# Designing a minibinder against an SCP2 sterol-binding domain protein

The target was an SCP2 sterol-binding domain-containing protein from Actinomycetes.

Target sequence: MNATPASGAGGQEAVQRSLENLASRLEKTRGLRDGHALLHLSGAGGGTYVLSTQRGEAAVSRSEAGAVRSDEPPVVEVMGDAETVRAILDGEIDARERFLQGGLQVRGDLRYLSDVALELGLLKHPL

Starting binder: SKTYYVLTAYEREDENGNPPDTIVQPIFQNEDGNYYADQEMLGGPEEDEAFETLDELEEYAEENFPEYEYEIEEIILD

Structure prediction before any mutation:
């Protein structure tokens, strides 16, 4: 029994992978800003994930619970269920409808988020 | 088609050129048709504190979190 990578034991690995795929796509977008996004995810695969961008490079890390000090506010903050966010990032469910149903909360520079998400195909219409 | 409402809170822009802090929350209706909002990022009326009108919900936000400006948008999905 060695073929159950999707069984949920690696929920954080699945979220990390989806965010790393997002990071790779972000490196190809125009107008990418330096800074970071915080994702406060609940449920299986949950935790606080940081997507940082610096000089055209993007990286994903997971922060343990507790104080994470940053000298700059995040560009965007997202709260939501980890599996929901993973499914959105992987293109399995629609971000806008899930948000309107109460599955996501978003804070920050929303025009920037909208522009990037449109370029990446995560949104079909601006926020 | 379904109708949704969204409460948007805009931070008043500071003079340092920082990007504006905007918070977006969906607004829900309970069984009585009264409006409430999920409170995780910005406090709002919970389901048992719901208001009869969107204007009352917006007034609640203005009174309790006056550092923001508010808009409510209606969104219709097919």
């Amino acid at each position: 029994m060695n073929a159950t990578p999707a069984s949920g034991a690696g929920g954080q690995e699945a979220v990390q992978r989806s965010l790393e795929n997002l990071a790779s796509r972000l490196e190809k977008t125009r107008g990418l800003r330096d800074g970071h996004a915080l994702l406060h995810l609940s449920g299986a695969g949950g935790g606080t994930y940081v997507l940082s961008t610096q000089r055209g490079e993007a990286a994903v890390s997971r922060s343990e619970a507790g104080a994470v000090r940053s000298d700059e506010p995040p560009v965007v903050e997202v709260m939501g269920d980890a599996e929901t966010v993973r499914a959105i990032l992987d293109g399995e469910i629609d971000a806008r409808e899930r948000f309107l149903q109460g599955g996501l909360q978003v804070r920050g520079d929303l025009r920037y988020l909208s522009d990037v998400a449109l370029e990446l195909g995560l949104l079909k219409h601006p926020l | 088609s379904k109708t949704y409402y969204v409460l948007t809170a805009y931070e008043r822009e500071d003079e340092n050129g920082n990007p504006p802090d905007t918070i977006v929350q969906p607004i829900f209706q309970n069984e009585d048709g009264n409006y409430y909002a999920d409170q995780e990022m910005l406090g709002g009326p919970e389901e048992d504190e719901a208001f009869e009108t969107l204007d009352e919900l917006e007034e609640y936000a203005e009174e309790n979190f006056p550092e923001y400006e508010y808009e409510i948008e209606e969104i219709i999905l097919d």

All structures and binding outcomes here are predictions from modelled interfaces, not measurements.

## P26A

With P26A, the modelled interface deteriorated sharply. The binder's P26, in its second strand, had rested against the target's helical F99 and L100, and the alanine candidate could not be placed reliably. The proline ring may supply both nonpolar surface and a useful backbone restraint.

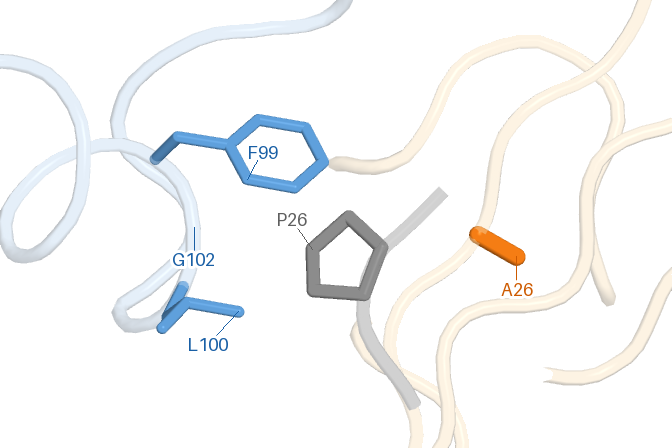
P26A overlaid on the earlier design's pose, with the old side chain gray, the new one orange and target F99, L100 and G102 blue. Here and below, any dashes link polar atoms that lie close in one sampled model; the discussion ignores those that don't recur across predictions.

## V6T+P26A

V6T+P26A was predicted to bind far more weakly than the incumbent. Alanine still reached target F99 and L100, but threonine in the first strand gave up valine's contact with F99 and only grazed L100. Binder P19, E40 and M41 also lost contacts. P26A had been costly alone, so threonine's share was unclear.

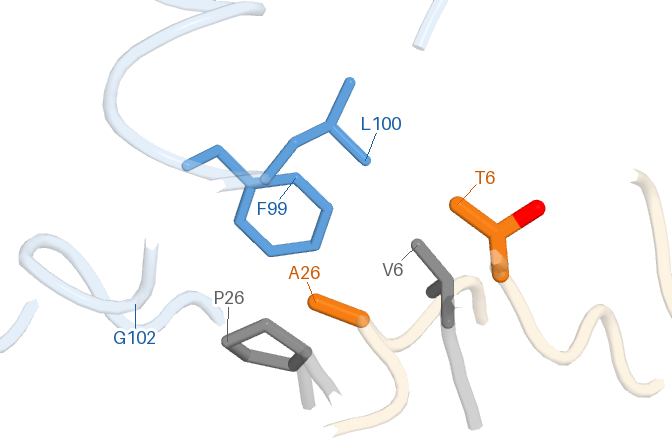
V6T+P26A beside target F99, L100 and G102.

## I23Y+E40P

The modelled interaction got weaker with I23Y+E40P. Tyrosine kept isoleucine's contact with target R107 and added a hydrogen bond, while the loop proline touched target Q105 instead of M79. Binder V6, P19 and D21 lost packing elsewhere, and the cost could not be assigned to either replacement.

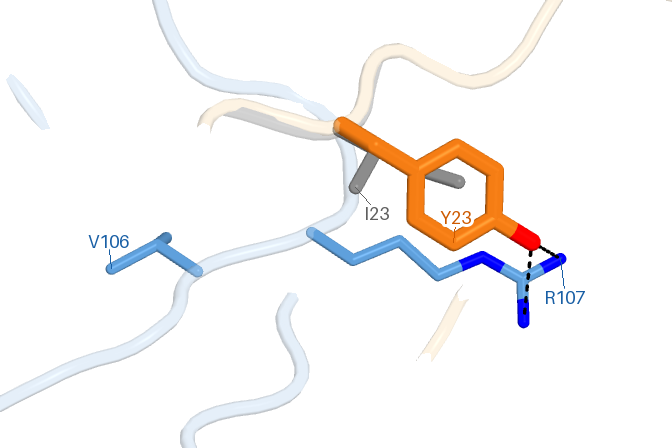
I23Y beside target V106 and R107.

## F28W

F28W was predicted to bind more weakly. Tryptophan, in the third strand, kept phenylalanine's contacts with target Q101 and G102 and hydrogen-bonded to the L100 backbone. However, binder V6 left target F99 and M41 left V78, suggesting that the larger ring disturbed the fit.

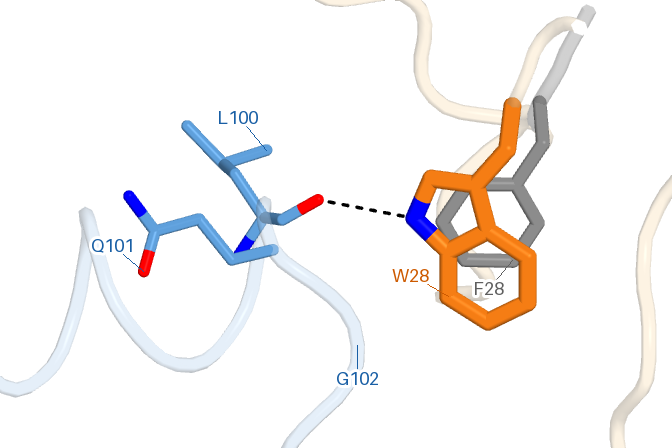
F28W beside target L100, Q101 and G102.

## V24L+F28Q

V24L+F28Q improved the modelled interface and became the incumbent. Like valine, leucine touched target F99 and L110 and paired its backbone with V106. Glutamine gave up the Q101 contact, kept G102 and hydrogen-bonded to the L100 backbone. Binder P26 now reached G102 too, although M41 lost V106. A slimmer polar group may suit this helix end, but neither replacement was tested alone.

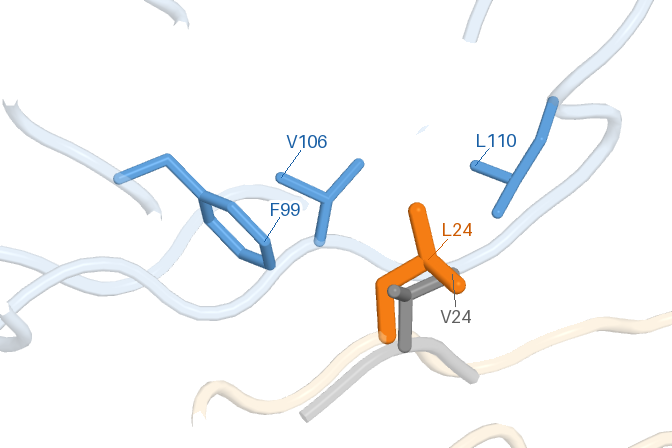
V24L beside target F99, V106 and L110.

## P19A

P19A left predicted binding essentially unchanged and was not kept. In the incumbent, this loop proline only brushed target R33, and alanine made no lasting contact. Binder Y68 lost its hydrogen bond to target R107 without evident cost.

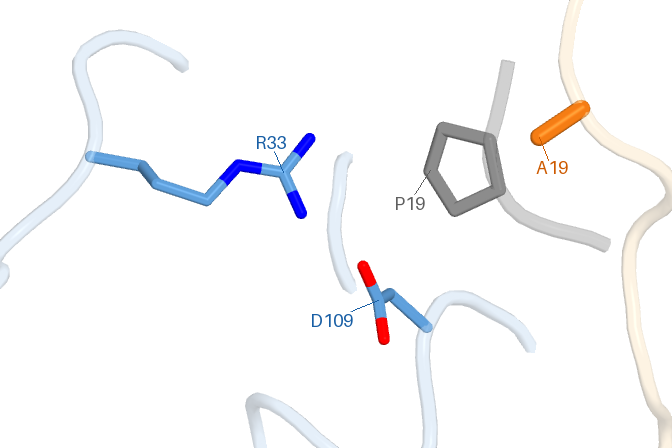
P19A with target R33 and D109.

## E40K

The modelled interaction got stronger with E40K, which was carried forward. Lysine kept glutamate's contact with target M79 but lost a backbone hydrogen bond to Q105. Next door, binder M41 regained target V106 and formed a backbone hydrogen bond to R107. The loop may have settled better against the target's strands, perhaps helped by a positive charge in the region of target E77.

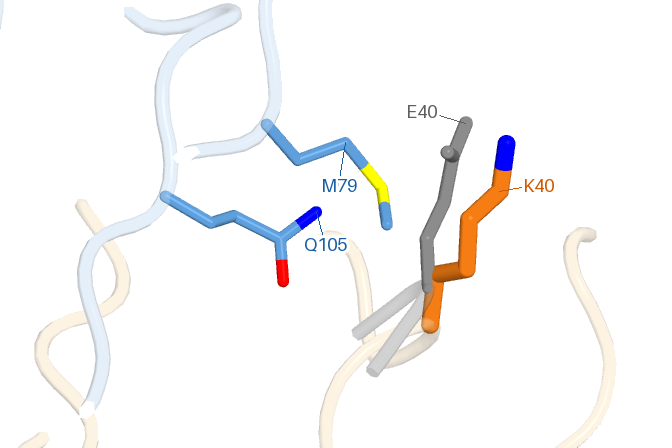
E40K beside target M79 and Q105.

## I23V+P26R+I75Y

For I23V+P26R+I75Y, the modelled interface deteriorated greatly. Valine still touched target R107, and tyrosine still touched L100. Arginine hydrogen-bonded to the backbone of L100 and Q101 but lacked proline's contacts with F99 and G102, and binder Q28 also left G102. Given the P26A result, losing the proline was the likeliest cause, though it was not isolated here.

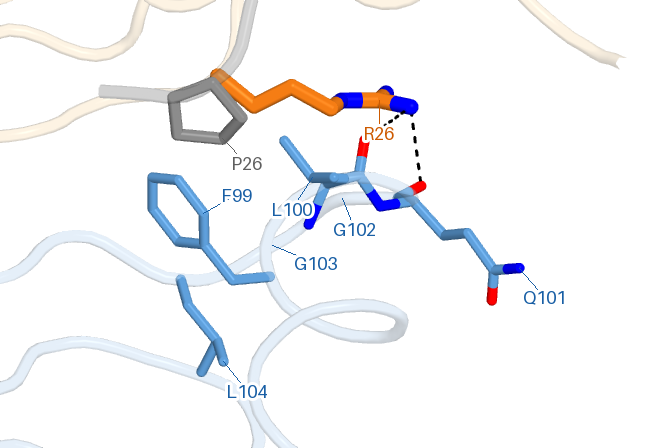
P26R beside target F99, L100, Q101 and G102.

## I23T+L24E+Q28N

I23T+L24E+Q28N weakened the modelled interaction. Threonine stayed against target R107. Glutamate retained F99, L110 and the V106 backbone pairing but lost leucine's reach to L127, and the shorter asparagine only skimmed the region around G102. Binder E11 gained a salt bridge with R107, while Y68 lost its hydrogen bond there. A carboxylate among nonpolar residues may have been costly, though any of the replacements could have contributed.

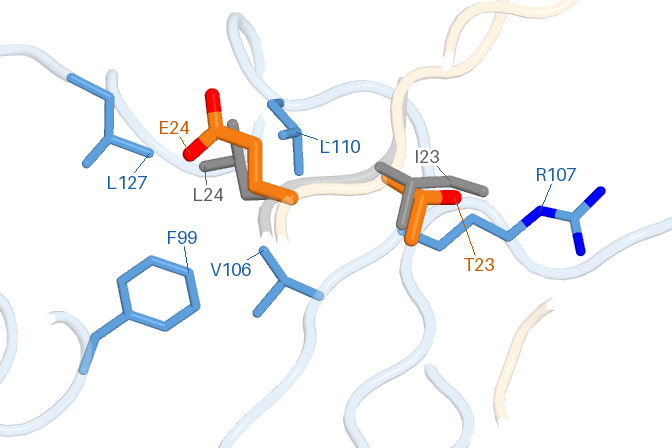
I23T+L24E beside target F99, V106, R107, L110 and L127.

## D21Y

Predicted binding was weaker with D21Y. The second-strand aspartate had formed a salt bridge with target R107, whereas tyrosine lay against R107 and G108 and hydrogen-bonded to the P74 backbone. Binder Q28 lost G102, and M41 lost both its V106 contact and its R107 hydrogen bond, so the bulky ring may have shifted the binder.

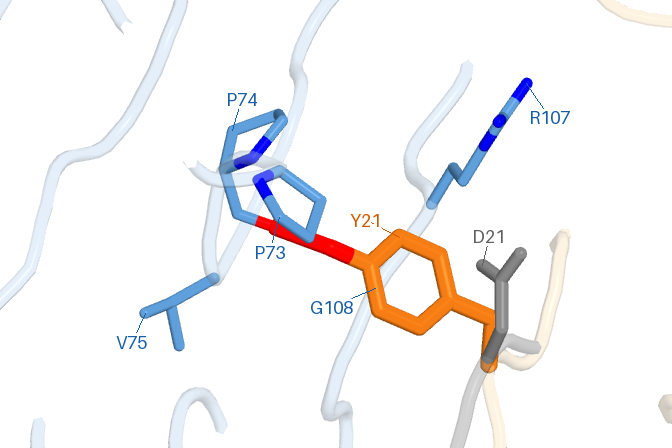
D21Y beside target P74, R107 and G108.

## L24K

L24K made no appreciable difference to the modelled interface, and the incumbent stayed. Lysine kept the backbone pairing with target V106 and the L110 contact, but lost F99 and L127. Its long aliphatic stem may partly substitute for leucine while letting the charge reach solvent.

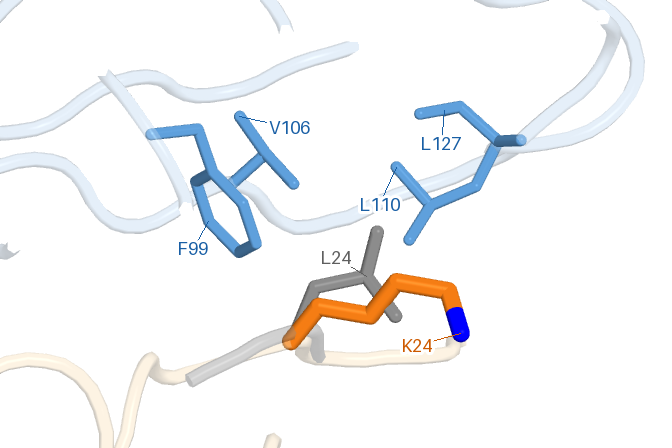
L24K beside target F99, V106, L110 and L127.

## K2R+D21S+N64E

K2R+D21S+N64E was predicted to bind more tightly and became the incumbent. Binder positions 2, in the first strand, and 64, in the helix, had no persistent target contact before or after. Serine touched target G108 and gave up aspartate's salt bridge with R107, which paired with binder E11 instead. An acid at position 21 was thus dispensable, although no single replacement could be credited with the gain.

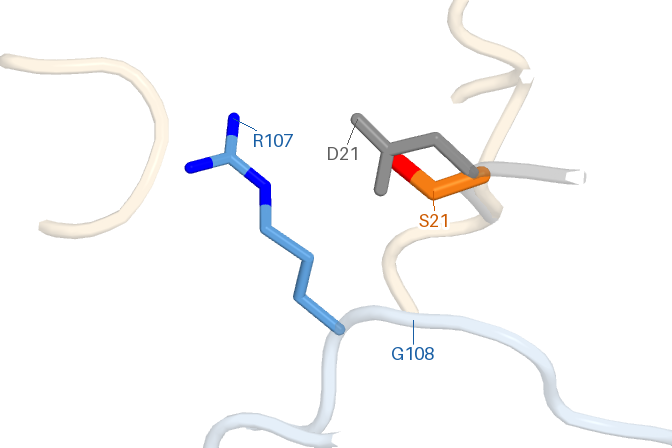
D21S beside target R107 and G108.

## L24F

The modelled interface deteriorated with L24F. Phenylalanine made the same contacts as leucine, touching target F99 and L110 and pairing with the V106 backbone, so the contacts did not explain the result. A rigid ring may fit this space less well than an aliphatic chain.

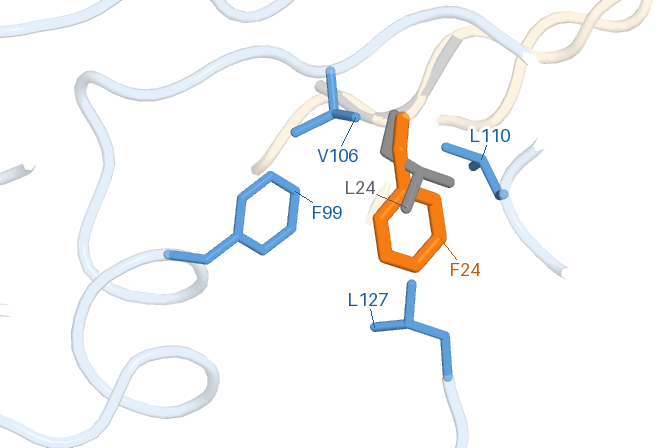
L24F beside target F99, V106 and L110.

## Y4W+N18S+T22K

Y4W+N18S+T22K made the modelled interaction much weaker. Tryptophan, in the first strand, touched target L100 and Q101 as tyrosine had. Lysine preserved threonine's L110 contact and backbone hydrogen bond with G108. The only evident loss was the loop asparagine's contact with target P73, which seemed too little to explain so large a drop.

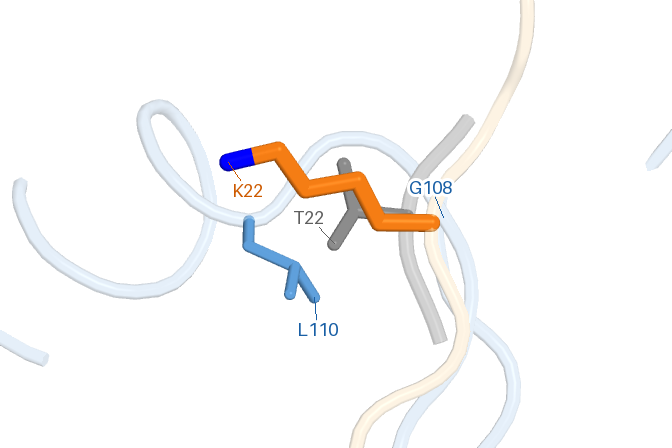
T22K beside target G108 and L110.

## Y4F

Y4F was predicted to bind far more weakly. Phenylalanine still lay against target L100 and Q101, while binder R2 gained a salt bridge with E97 and D38 a backbone hydrogen bond to Q105. The tyrosine hydroxyl apparently mattered, but the contacts did not show why.

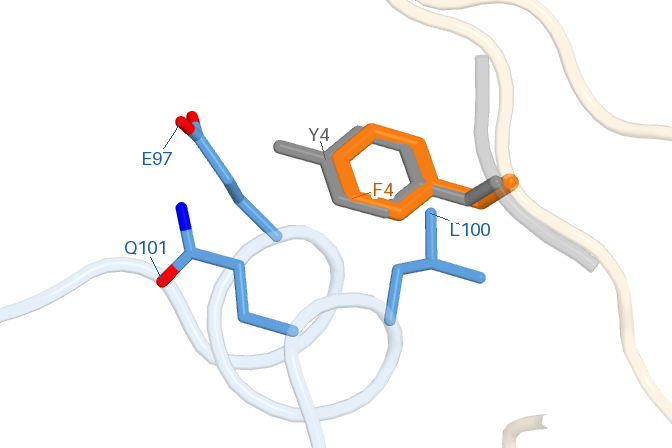
Y4F beside target E97, L100 and Q101.

## P26A on the current incumbent

P26A weakened the modelled interaction severely. Proline had been touching target F99, L100 and G102, and with alanine no dependable bound arrangement emerged. The replacements accumulated since the start had evidently not relieved the dependence on this ring.

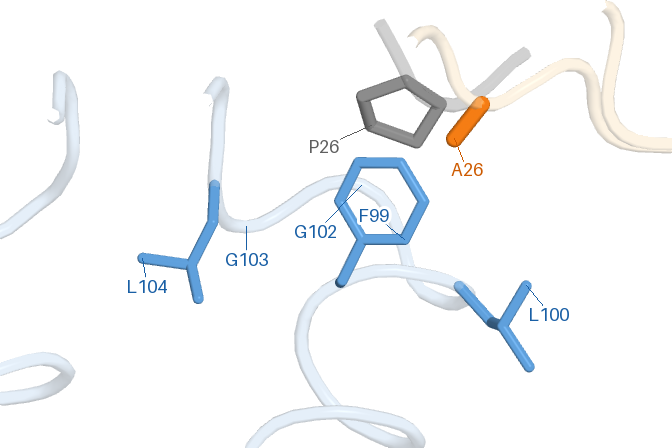
P26A with target F99, L100, G102, G103 and L104.

## Y4F+D14N

With Y4F+D14N, the modelled interface deteriorated. Phenylalanine retained target L100 and Q101, binder R2 again paired with E97, and loop position 14 had no stable contact either way. Binder E11 lost its salt bridge with target R107, and D38 let go of Q105. The drop was smaller than for Y4F alone, which these contacts did not explain.

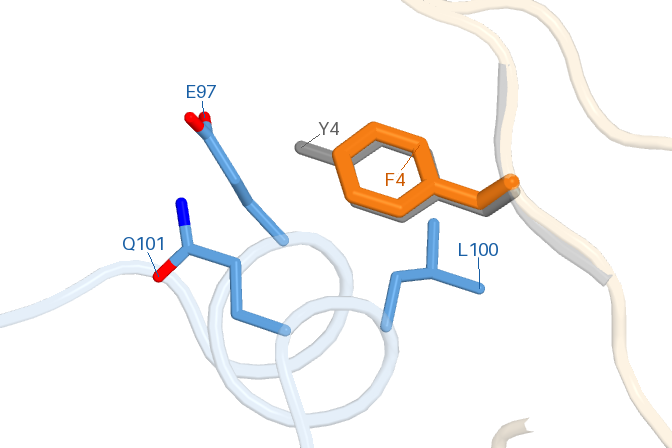
Y4F beside target E97, L100 and Q101.

## S1G

Predicted binding weakened with S1G. Neither serine nor glycine at the binder's N-terminus engaged the target consistently, and the only contact change was a new backbone hydrogen bond from binder D38 to target Q105. The cause was not apparent.

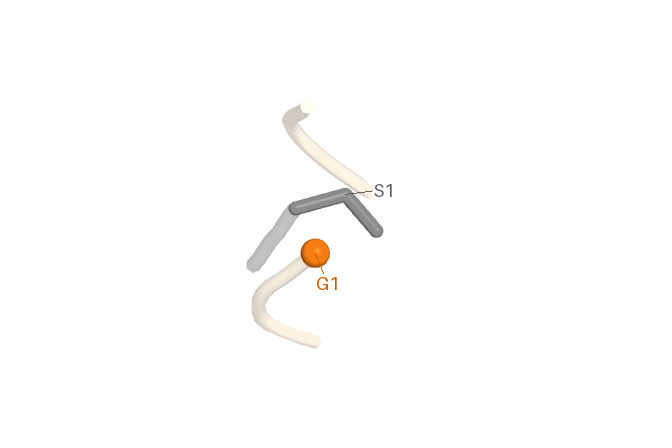
S1G, with no target residue close enough to be drawn.

## V6E+Q28F+D38P

V6E+Q28F+D38P was predicted to bind much more weakly. Glutamate kept valine's F99 contact, added L100 and formed a salt bridge with target R96. Phenylalanine reached Q101 as well as G102. Proline lost the loop aspartate's hydrogen bond to Q105 and scarcely met that residue, while binder S21 left G108 and P26 left G102. Placing an acid against the nonpolar patch or stiffening the loop could each have hurt.

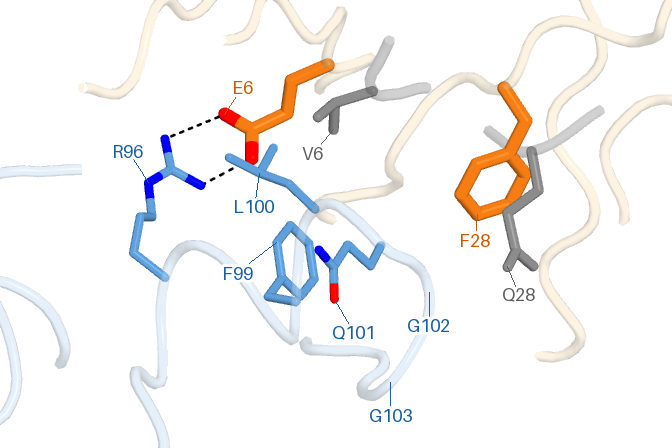
V6E+Q28F beside target R96, F99, L100, Q101 and G102.

## The resulting design

The best design was the K2R+D21S+N64E candidate, which also carried V24L, F28Q and E40K. Its interface was modelled with confidence, and it was predicted to bind far more tightly than the starting binder.

Final binder: SRTYYVLTAYEREDENGNPPSTILQPIQQNEDGNYYADQKMLGGPEEDEAFETLDELEEYAEEEFPEYEYEIEEIILD

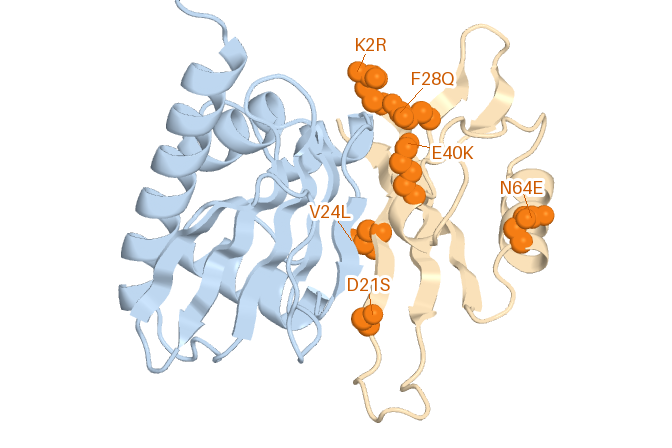
The final complex, with the target pale blue, the binder pale orange and side chains that differ from the start as orange spheres.

## What this target wants

The predictions favored a binder strand paired with the target's strand, through backbone hydrogen bonds from T22 to G108 and from L24 to V106. Beside it, binder Y4, V6, L24, P26, I75 and L77 covered the nonpolar patch formed by target F99, L100 and L110. Proline at 26 and tyrosine at 4 were the clearest preferences, as every candidate lacking either fared worse. Position 24 suited leucine and tolerated lysine.

On the target's strands, the models favored lysine over glutamate at binder position 40, next to M41, which spanned target E77 to M79 and Q105 to R107. Target R107 was met by binder I23, the acid E11 and the Y68 hydroxyl, and target Q105 by binder Q25 and D38. Serine at 21 and glutamine at 28 belonged to improved candidates, though only alongside other replacements.

The predictions argued against added aromatic bulk at 21, 24 and 28 and, less certainly, against acids at 6 and 24. A new hydrogen bond or salt bridge often accompanied weaker predicted binding, so preserving the overall fit appeared to matter more than adding a local contact.